# Design review: a minibinder against a Streptomyces Ig-like domain-containing protein

The target was an Ig-like domain-containing protein from Streptomyces.

Target sequence: MTAGAAQALQVIMRSSRFEASDDRSTVARAAQDLSEGAGVSGTGDGDVCRIYTPVGTAEAELRITWRRSGSVPESDPDPKFTVLPMGERALTATDGAFLRFVCRSAKLTGAGPAHVDIGVERGGMPTTPEGDPGELKDAYATVAHSFSLAMAKELDCEDDAGLPEKPELRPRQ

Starting binder: QTVEEVARTPEAKRRIANTPVGATFEFERYRVRVEAKEPDFPVAVVEATPLDGSAPPARFFIRLNRR

The predicted pose of the binder on its target:
């Protein structure tokens, strides 16, 4: 996990201490599940990891998830999301973010490239997230980018699936 | 089962997918309001409230199945 992503997690979790739910739930294991678990449809989904504070409850958890799907048409985003210029589609909000990238890799079978997305999903919170909305959106997008880039590398996606080395946090029109 | 785990069941996902944004339904002891849908991933944002008042509302992003 990068230093920028660790800082973003501190903003999201409001703590410098946090733990993953599995001892080694990692991007490498998720990438293997993604490549092997697609079945005849070329689709699937799963967890990358869950992150808790050391003293937190289940309500203070963050889920990092993956999905593999076929190509999908783009639609206008819900107004709560801010569109970011990363990958095929990137959306961020004050309580989550999603990034979809297109992966071309010898590790992935099927017709055409794989469409993979990473979700950063806060769950179980009883209240609206507190903090600066801009900082929260940046933090969620930073985490989504970090896991997406790591996933693209584990999958051996051509050219890192076009993902930038650092997150693009400035929205475009 | 936590409210998040109940909301992520295939049955709950079908109900969420078929419920318009802004509408509510009851499922497994919870009142579920669909706050938003994002068709591109697809995902929904839902707020689940225990019918018995045992806990405050909780908010989740729920990955929906493709159609």
């Amino acid at each position: 996990m990068t230093a920028g992503a660790a800082q973003a997690l501190q903003v999201i979790m409001r703590s410098s201490r946090f733990e993953a739910s599995d001892d080694r739930s990692t991007v490498a294991r998720a990438a293997q599940d993604l490549s092997e678990g697609a079945g005849v449809s070329g689709t699937g989904d799963g967890d990358v990891c869950r992150i808790y504070t050391p003293v937190g409850t289940a309500e203070a958890e963050l889920r990092i998830t993956w999905r593999r799907s076929g190509s999908v048409p783009e639609s206008d985003p819900d107004p709560k999301f801010t569109v970011l210029p990363m990958g095929e589609r990137a959306l961020t909000a004050t309580d989550g973010a999603f990034l979809r990238f297109v992966c071309r890799s010898a590790k992935l079978t099927g017709a055409g490239p794989a469409h993979v997305d990473i979700g950063v999903e806060r769950g179980g919170m009883p209240t609206t997230p507190e903090g600066d909305p801009g900082e929260l959106k940046d933090a969620y997008a930073t985490v989504a980018h970090s896991f997406s880039l790591a996933m693209a590398k584990e999958l051996d996606c051509e050219d890192d699936a076009g993902l930038p080395e650092k997150p693009e946090l400035r929205p475009r029109q | 089962q936590t409210v998040e785990e109940v909301a992520r069941t295939p049955e709950a996902k079908r109900r969420i997918a078929n419920t318009p944004v802004g509408a509510t339904f009851e499922f497994e002891r919870y009142r579920v309001r669909v706050e938003a849908k994002e068709p591109d991933f697809p995902v929904a944002v839902v707020e689940a409230t225990p019918l018995d008042g045992s806990a405050p509302p909780a908010r989740f992003f729920i990955r929906l199945n493709r159609r």

All structures and effects described here were computational predictions, and none was confirmed by experiment.

## The binder's third strand and C-terminal loop

The first mutant carried V45Y in the third strand, where valine had only grazed target K80. The predicted call was much weaker binding than the starting design, which remained the baseline. The mutant could not be placed reliably on the target, so no contacts were available to explain the loss.

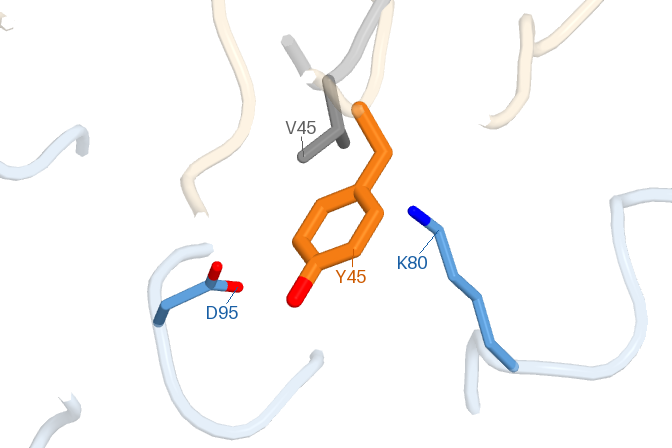
V45Y near target K80 and D95, with the old side chain in gray, the new one in orange and target residues in blue. Only one of the repeated predictions is pictured each time, with dashes for its possible hydrogen bonds; the text follows the consensus of the predictions, so the two can differ.

L64I changed a residue in the C-terminal loop whose backbone had hydrogen-bonded to target R67. Predicted affinity fell sharply against the baseline. Again no dependable pose emerged. Isoleucine branches closer to the backbone and may have restricted the loop, but that remained conjecture.

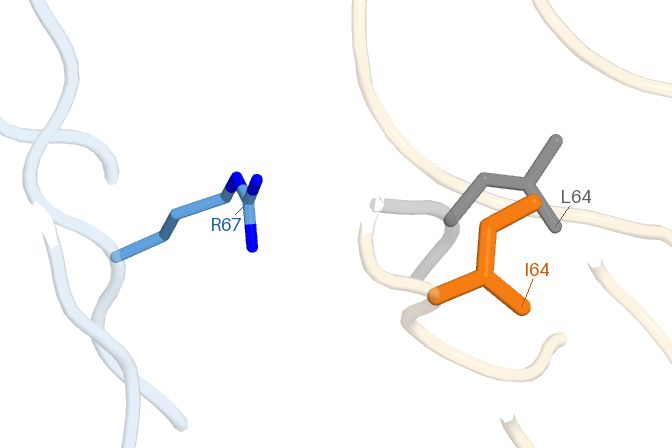
L64I beside target R67.

## The first helix and the loop after the second strand

E4D shortened a side chain in the first helix that had formed a salt bridge with target R63 while lying near the like-charged target E61. Relative to the baseline, it made the modelled interaction far stronger. Aspartate kept both relationships, settled against target G123 and G124, and hydrogen-bonded to the G124 backbone. The shorter side chain probably suited a close approach to these glycines, which leave their backbone accessible. E4D became the baseline.

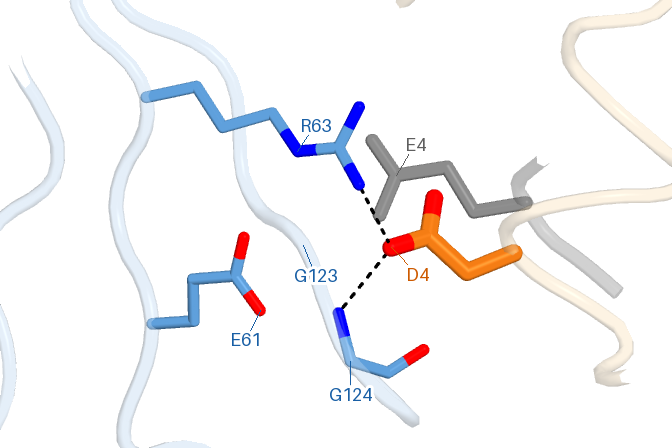
E4D with target E61, R63, G123 and G124.

E38S/D40E/F41L altered the second strand and the following loop. Binder E38 had touched target P77, F81 and L91, and D40 had hydrogen-bonded to target S75 and R100; both acids paired with target R89. Binder F41 had rested on target R89, L91, F98, L99, R100 and D117. The prediction read as a large loss in affinity, and the baseline stood. On the target, S38 reached only F81 and L41 only L91 and F98, although E40 formed salt bridges with R89 and R100. Thinner packing plausibly outweighed contacts gained elsewhere, but the mutations' shares could not be separated.

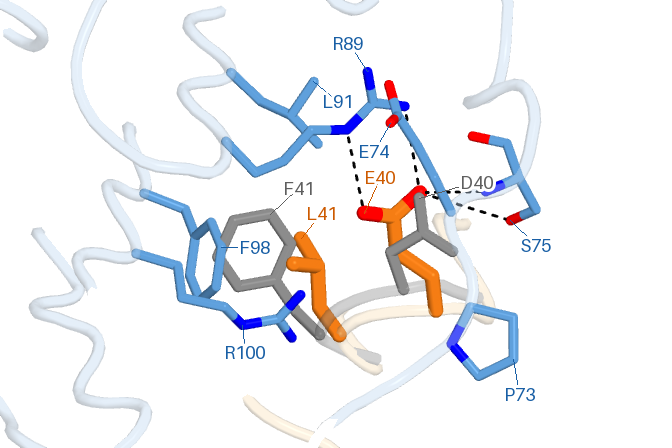
D40E and F41L with target P73, E74, S75, R89, L91, F98 and R100.

## The C-terminal loop and the fourth strand

R66H replaced an arginine that had lain against target T43 and R67 and formed a salt bridge with target D45. This mutant gave a predicted loss in affinity and was not kept. Histidine retained only the contact with target R67. Being mostly neutral, it probably gave up more with the salt bridge than it recovered by easing repulsion from R67.

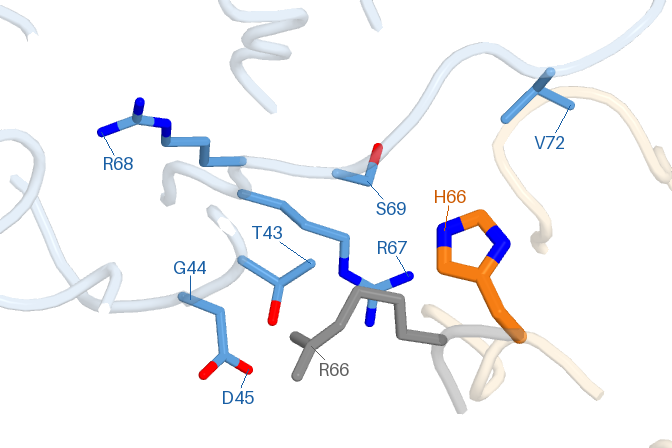
R66H with target T43, G44, D45, R67, R68, S69 and V72.

Next came F60M in the fourth strand, where the ring had leaned on target P126. The predicted call was reduced binding, so F60 stayed. Methionine lay against target G123 and G124 instead, and binder F61 gained a backbone hydrogen bond to target R122, while binder R59 came near that residue's positive charge. Losing the ring against proline may have cost more than this rearrangement returned.

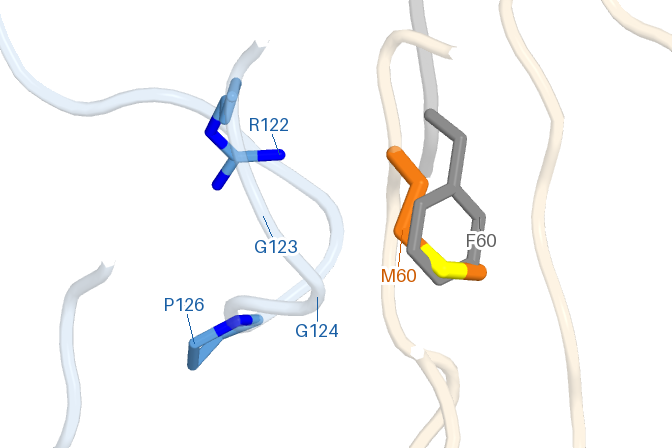
F60M with target R122, G123, G124 and P126.

R8K/V21I/F60I spanned three sites. In the helix, binder R8 had paired with target E121 and hydrogen-bonded to the target R122 backbone; loop residue V21 had skimmed target D78, and F60 had met target P126. Computed affinity decreased greatly, leaving the baseline unchanged. K8 lost both polar links yet stayed near the positive target R63, I21 remained peripheral, and I60 held no lasting contact. Either the helix or the strand mutation could have accounted for the drop.

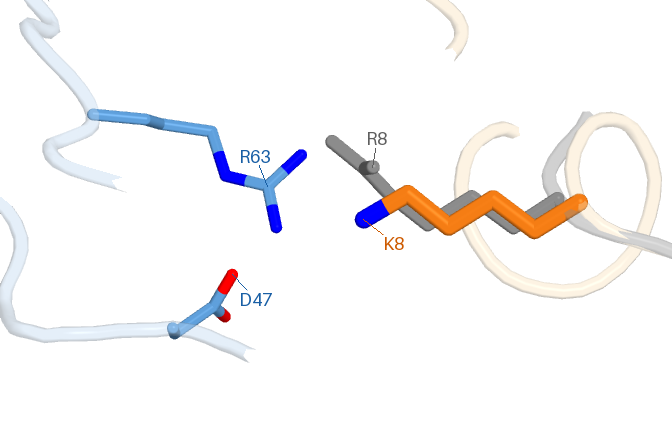
R8K with target D47 and R63, the old binder superimposed on the new pose.

## In and around the loop between the second and third strands

In P39K/F41Y/F60V, the original proline had scarcely reached target S75, F41 had occupied the patch around target L91 and F98, and F60 had touched target P126. Relative to the baseline, the modelled interaction became far weaker, and the mutant was dropped. It had no trustworthy bound arrangement, so the loss could not be traced to any one mutation.

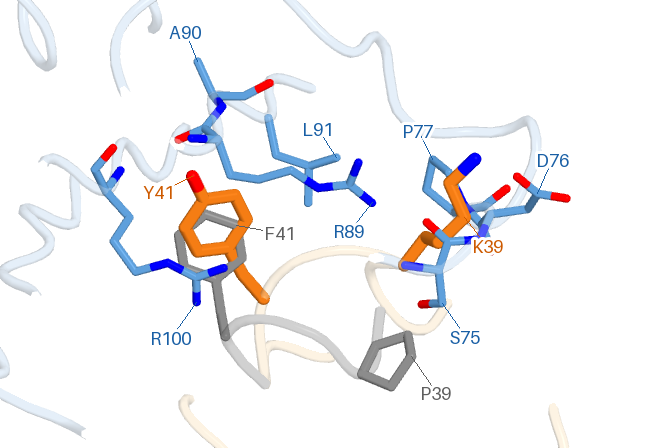
F41Y and P39K, superimposed on the earlier design's pose, with target S75, D76, P77, R89, A90, L91 and R100.

K37F/D40L/V43M changed the loop and both flanking strands. Binder K37 had brushed target D78 and F81, D40 had made polar links to target S75, R89 and R100, and V43 had touched target F98. The model pointed to a large loss in affinity, and none of the mutations was kept. F37 stayed marginal and M43 added target F81, but L40 merely rested against target R89. Binder D4 also lost its salt bridge. Removing the acid facing R89 was a plausible cause, though not an isolated one.

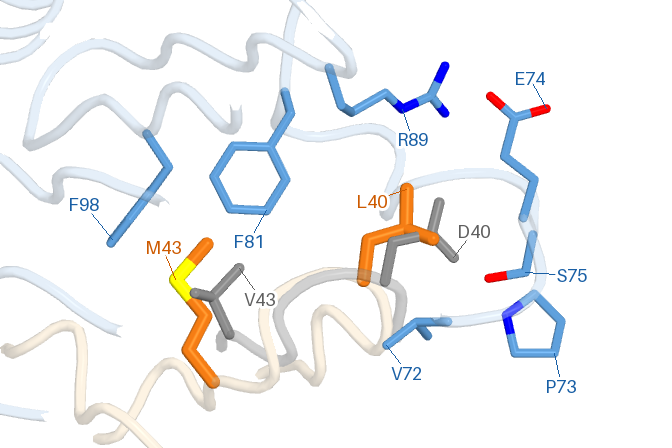
D40L and V43M with target V72, P73, E74, S75, F81, R89 and F98.

D40E alone lengthened that acid, which had also lain against target V72 and E74 and bonded to both the side chain and backbone of target S75. The result was a large predicted affinity loss, so aspartate remained. Glutamate preserved the links to target R89 and R100 and bonded to the E74 and S75 backbones, but lost V72 and the S75 side chain. The extra length may have fitted this baseline's pose poorly, although the contacts hardly explained so large an effect.

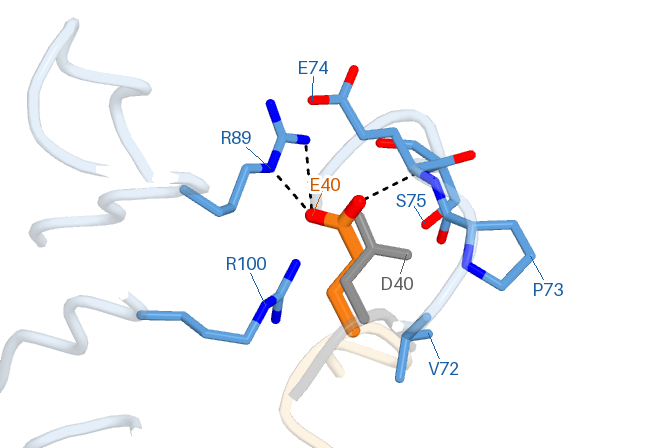
D40E with target V72, P73, E74, S75, R89 and R100.

## The helix, third strand and tail

D4S/V45Y/R66H followed. Binder D4 had engaged target R63, G123 and G124, V45 had touched target F81, and R66 had paired with target D45. The predicted call was enhanced binding, and all three mutations entered the baseline.

S4 gave up the salt bridge but escaped repulsion from target E61 and added a backbone-to-backbone hydrogen bond with target G124, while binder T2 and V3 met target G124 and M125. Y45 lay against target K80 and hydrogen-bonded to target D95, which lost its salt bridge to binder R59. H66 was nearly out of contact. Since V45Y and R66H had each fared worse alone on earlier baselines, the gain probably depended on serine or on the combination.

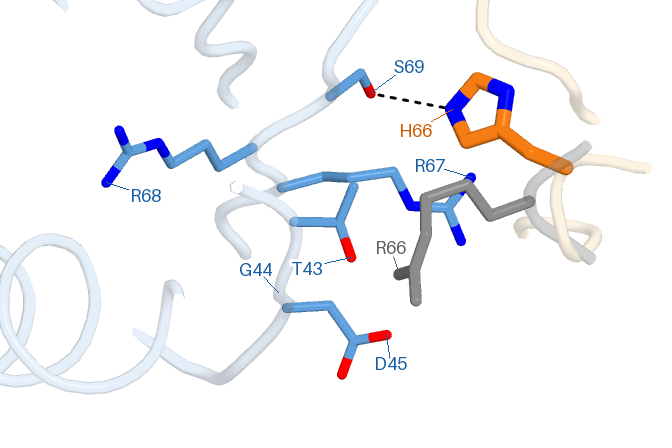
R66H with target T43, G44, D45, R67, R68 and S69.

P42D replaced a proline at the start of the third strand that had only glancing contact with target R67. Predicted affinity increased over the baseline, and the mutation was carried forward. Aspartate itself still hardly reached R67, but that arginine now hydrogen-bonded to the backbone of binder D40 instead of binder L64. A freer backbone or an added negative charge near the arginine might have helped.

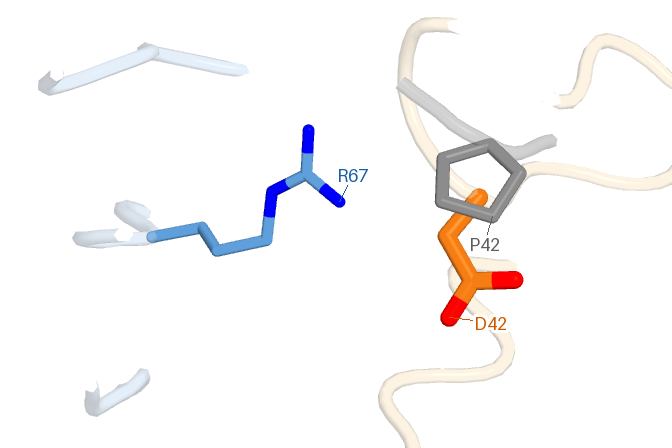
P42D beside target R67.

## The target's sheet around F98

F41L removed the ring that had spanned target R89, L91, F98, L99, R100 and D117. Relative to the baseline, it weakened the predicted interaction and was not retained. Leucine held on to L91, F98 and D117 but lost the rest. The patch appeared to favor a broad, flat side chain able to reach the arginines as well as the hydrophobic residues.

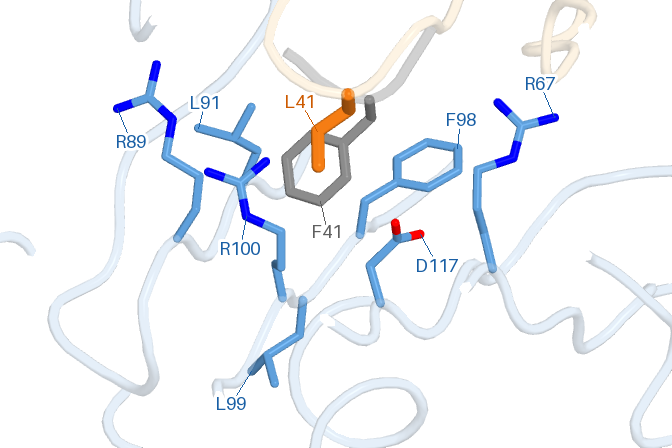
F41L with target R67, R89, L91, F98, L99, R100 and D117.

F61L made the same substitution in the fourth strand, where phenylalanine had covered target F81, A93, D95, G96 and F98. The prediction read as a loss in affinity, so F61 stayed. Leucine no longer reached target A93, although the other contacts persisted. It probably filled this site less completely than the ring.

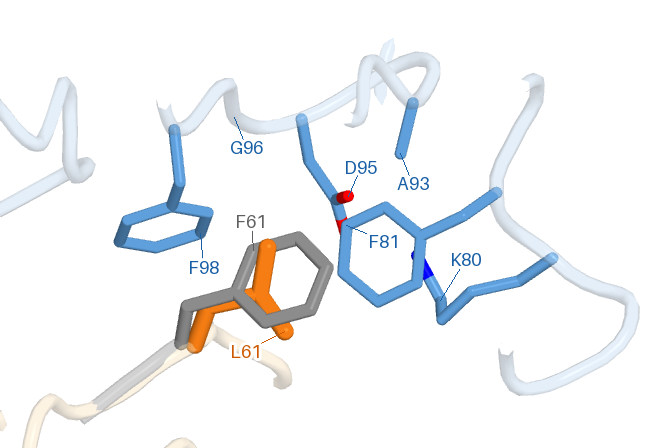
F61L with target K80, F81, A93, D95, G96 and F98.

R63Q neutralized a fourth-strand binder arginine that had formed salt bridges with target D117 and E121, hydrogen-bonded to target T65 and touched target F98. Predicted affinity was about level, and the baseline was kept. Glutamine hydrogen-bonded to target T65 and E121 and still met F98. These bonds, together with relief from the like charge of target R67, may have offset the missing salt bridges.

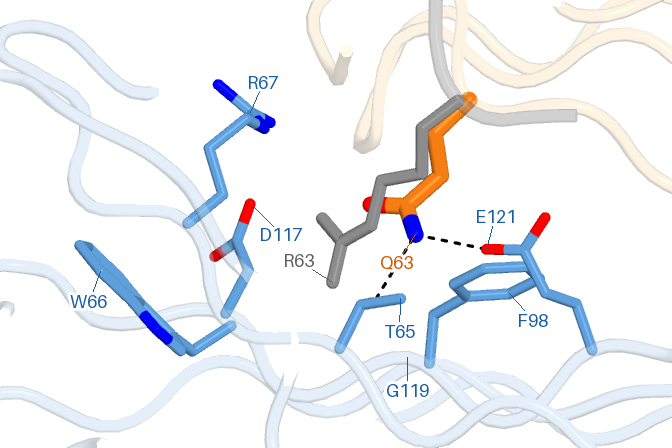
Binder R63Q with target T65, W66, R67, F98, D117, G119 and E121.

## The edges of the interface

E38D shortened a second-strand side chain that had hydrogen-bonded to the target D78 backbone and lain along target F81 and L91. The predicted call was reduced binding, and glutamate stayed. Aspartate gained a salt bridge with target R89 but lost D78 and L91, suggesting that reach mattered more here than another charge pair.

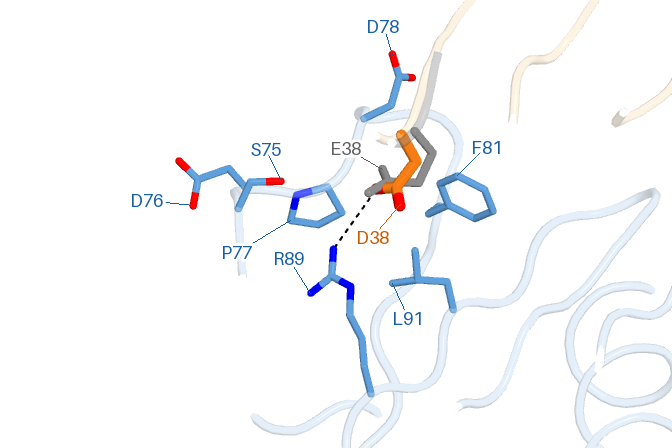
E38D with target S75, D76, P77, D78, F81, R89 and L91.

E5K reversed the charge of a helix residue that had been just within reach of target R50. Expected affinity decreased against the baseline, which was retained. Lysine found no stable partner. The mutation may have replaced a weak attraction to R50 with repulsion, though direct contacts offered little evidence.

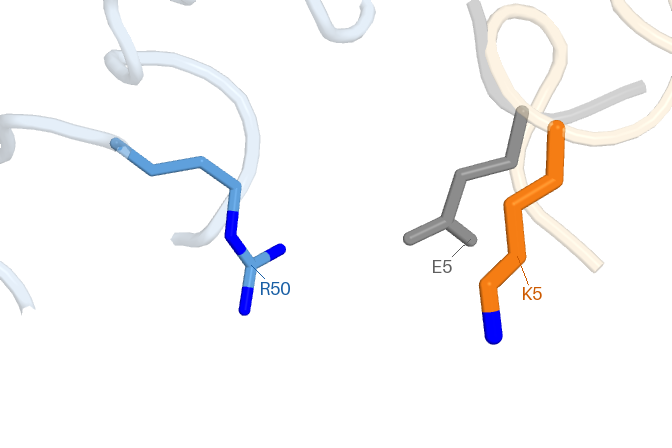
E5K near target R50.

T2L changed a residue just ahead of the helix that had rested on target G124 and M125. Relative to the baseline, the computed interaction was weaker, so threonine remained. Leucine kept both contacts and added target A58, while binder E5 gained a salt bridge with target R50. These added contacts did not explain the loss.

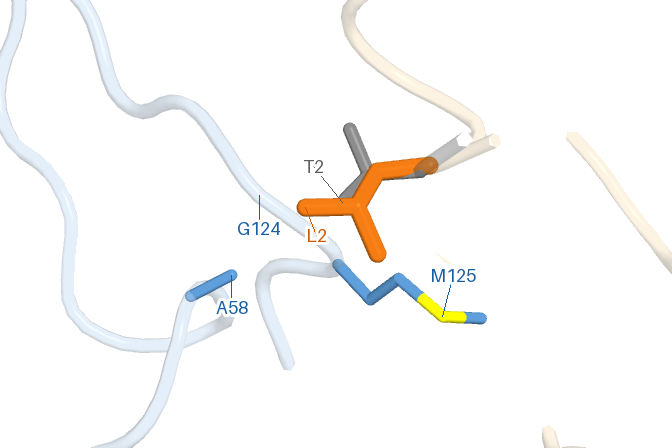
T2L with target A58, G124 and M125.

D40E was tried on the baseline that now included S4, D42, Y45 and H66. Here aspartate had paired with target R89 and used its backbone to hydrogen-bond to target R67 and R100. The prediction suggested no real difference in affinity, and D40 stayed. Glutamate kept those links and added a salt bridge with target R100, a bond to the target S75 backbone and contact with target V72, E74 and R89. Unlike in the earlier baseline, aspartate had no hold on V72 or S75 to lose, which may explain why the longer acid was now tolerated.

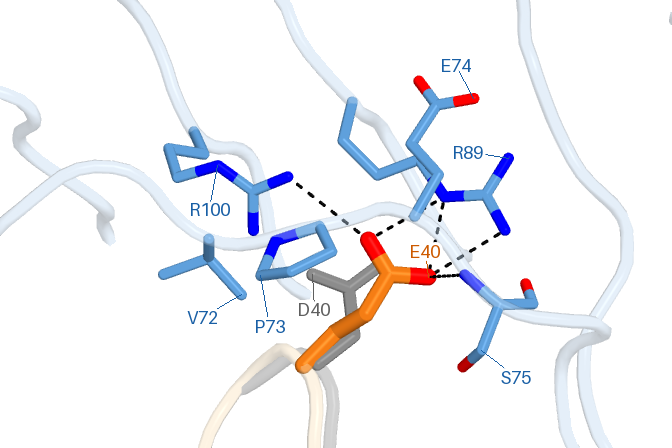
D40E among target V72, P73, E74, S75, R89 and R100.

## The whole interface

The best design overall was the baseline established by P42D, which differed from the start by E4S/P42D/V45Y/R66H. It was predicted to bind far better than the starting design, with a confidently modelled interface.

Final binder: QTVSEVARTPEAKRRIANTPVGATFEFERYRVRVEAKEPDFDVAYVEATPLDGSAPPARFFIRLNHR

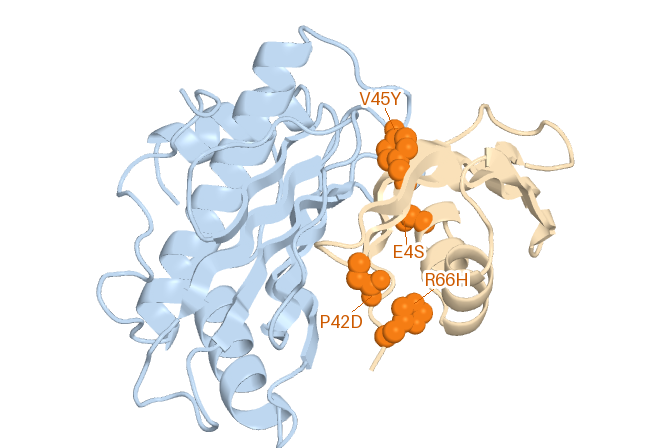
The final complex, with the target in pale blue, the binder in pale orange and the side chains that differ from the start as orange spheres.

The predictions favored an aromatic center, with binder F41 and F61 both meeting target F98 and binder F60 resting on target P126. Beside it they favored a glutamate's reach at position 38 and an acid at 40 facing target R89, aspartate being the safer choice across baselines. Aspartate was also preferred to proline at 42. At position 4, a short polar side chain able to hydrogen-bond to the target G124 backbone did well, with T2, E5 and R8 best left in place, although R8 was never changed alone. Binder position 63 accepted either arginine or glutamine.

The models disfavored aliphatic replacements for the phenylalanines, a shorter side chain at 38, lysine at 5, leucine at 2 and, on the starting design, isoleucine at 64. Y45, bonded to target D95, and H66 were favored only when introduced together with S4, so the predictions gave no support for transferring either to another design alone.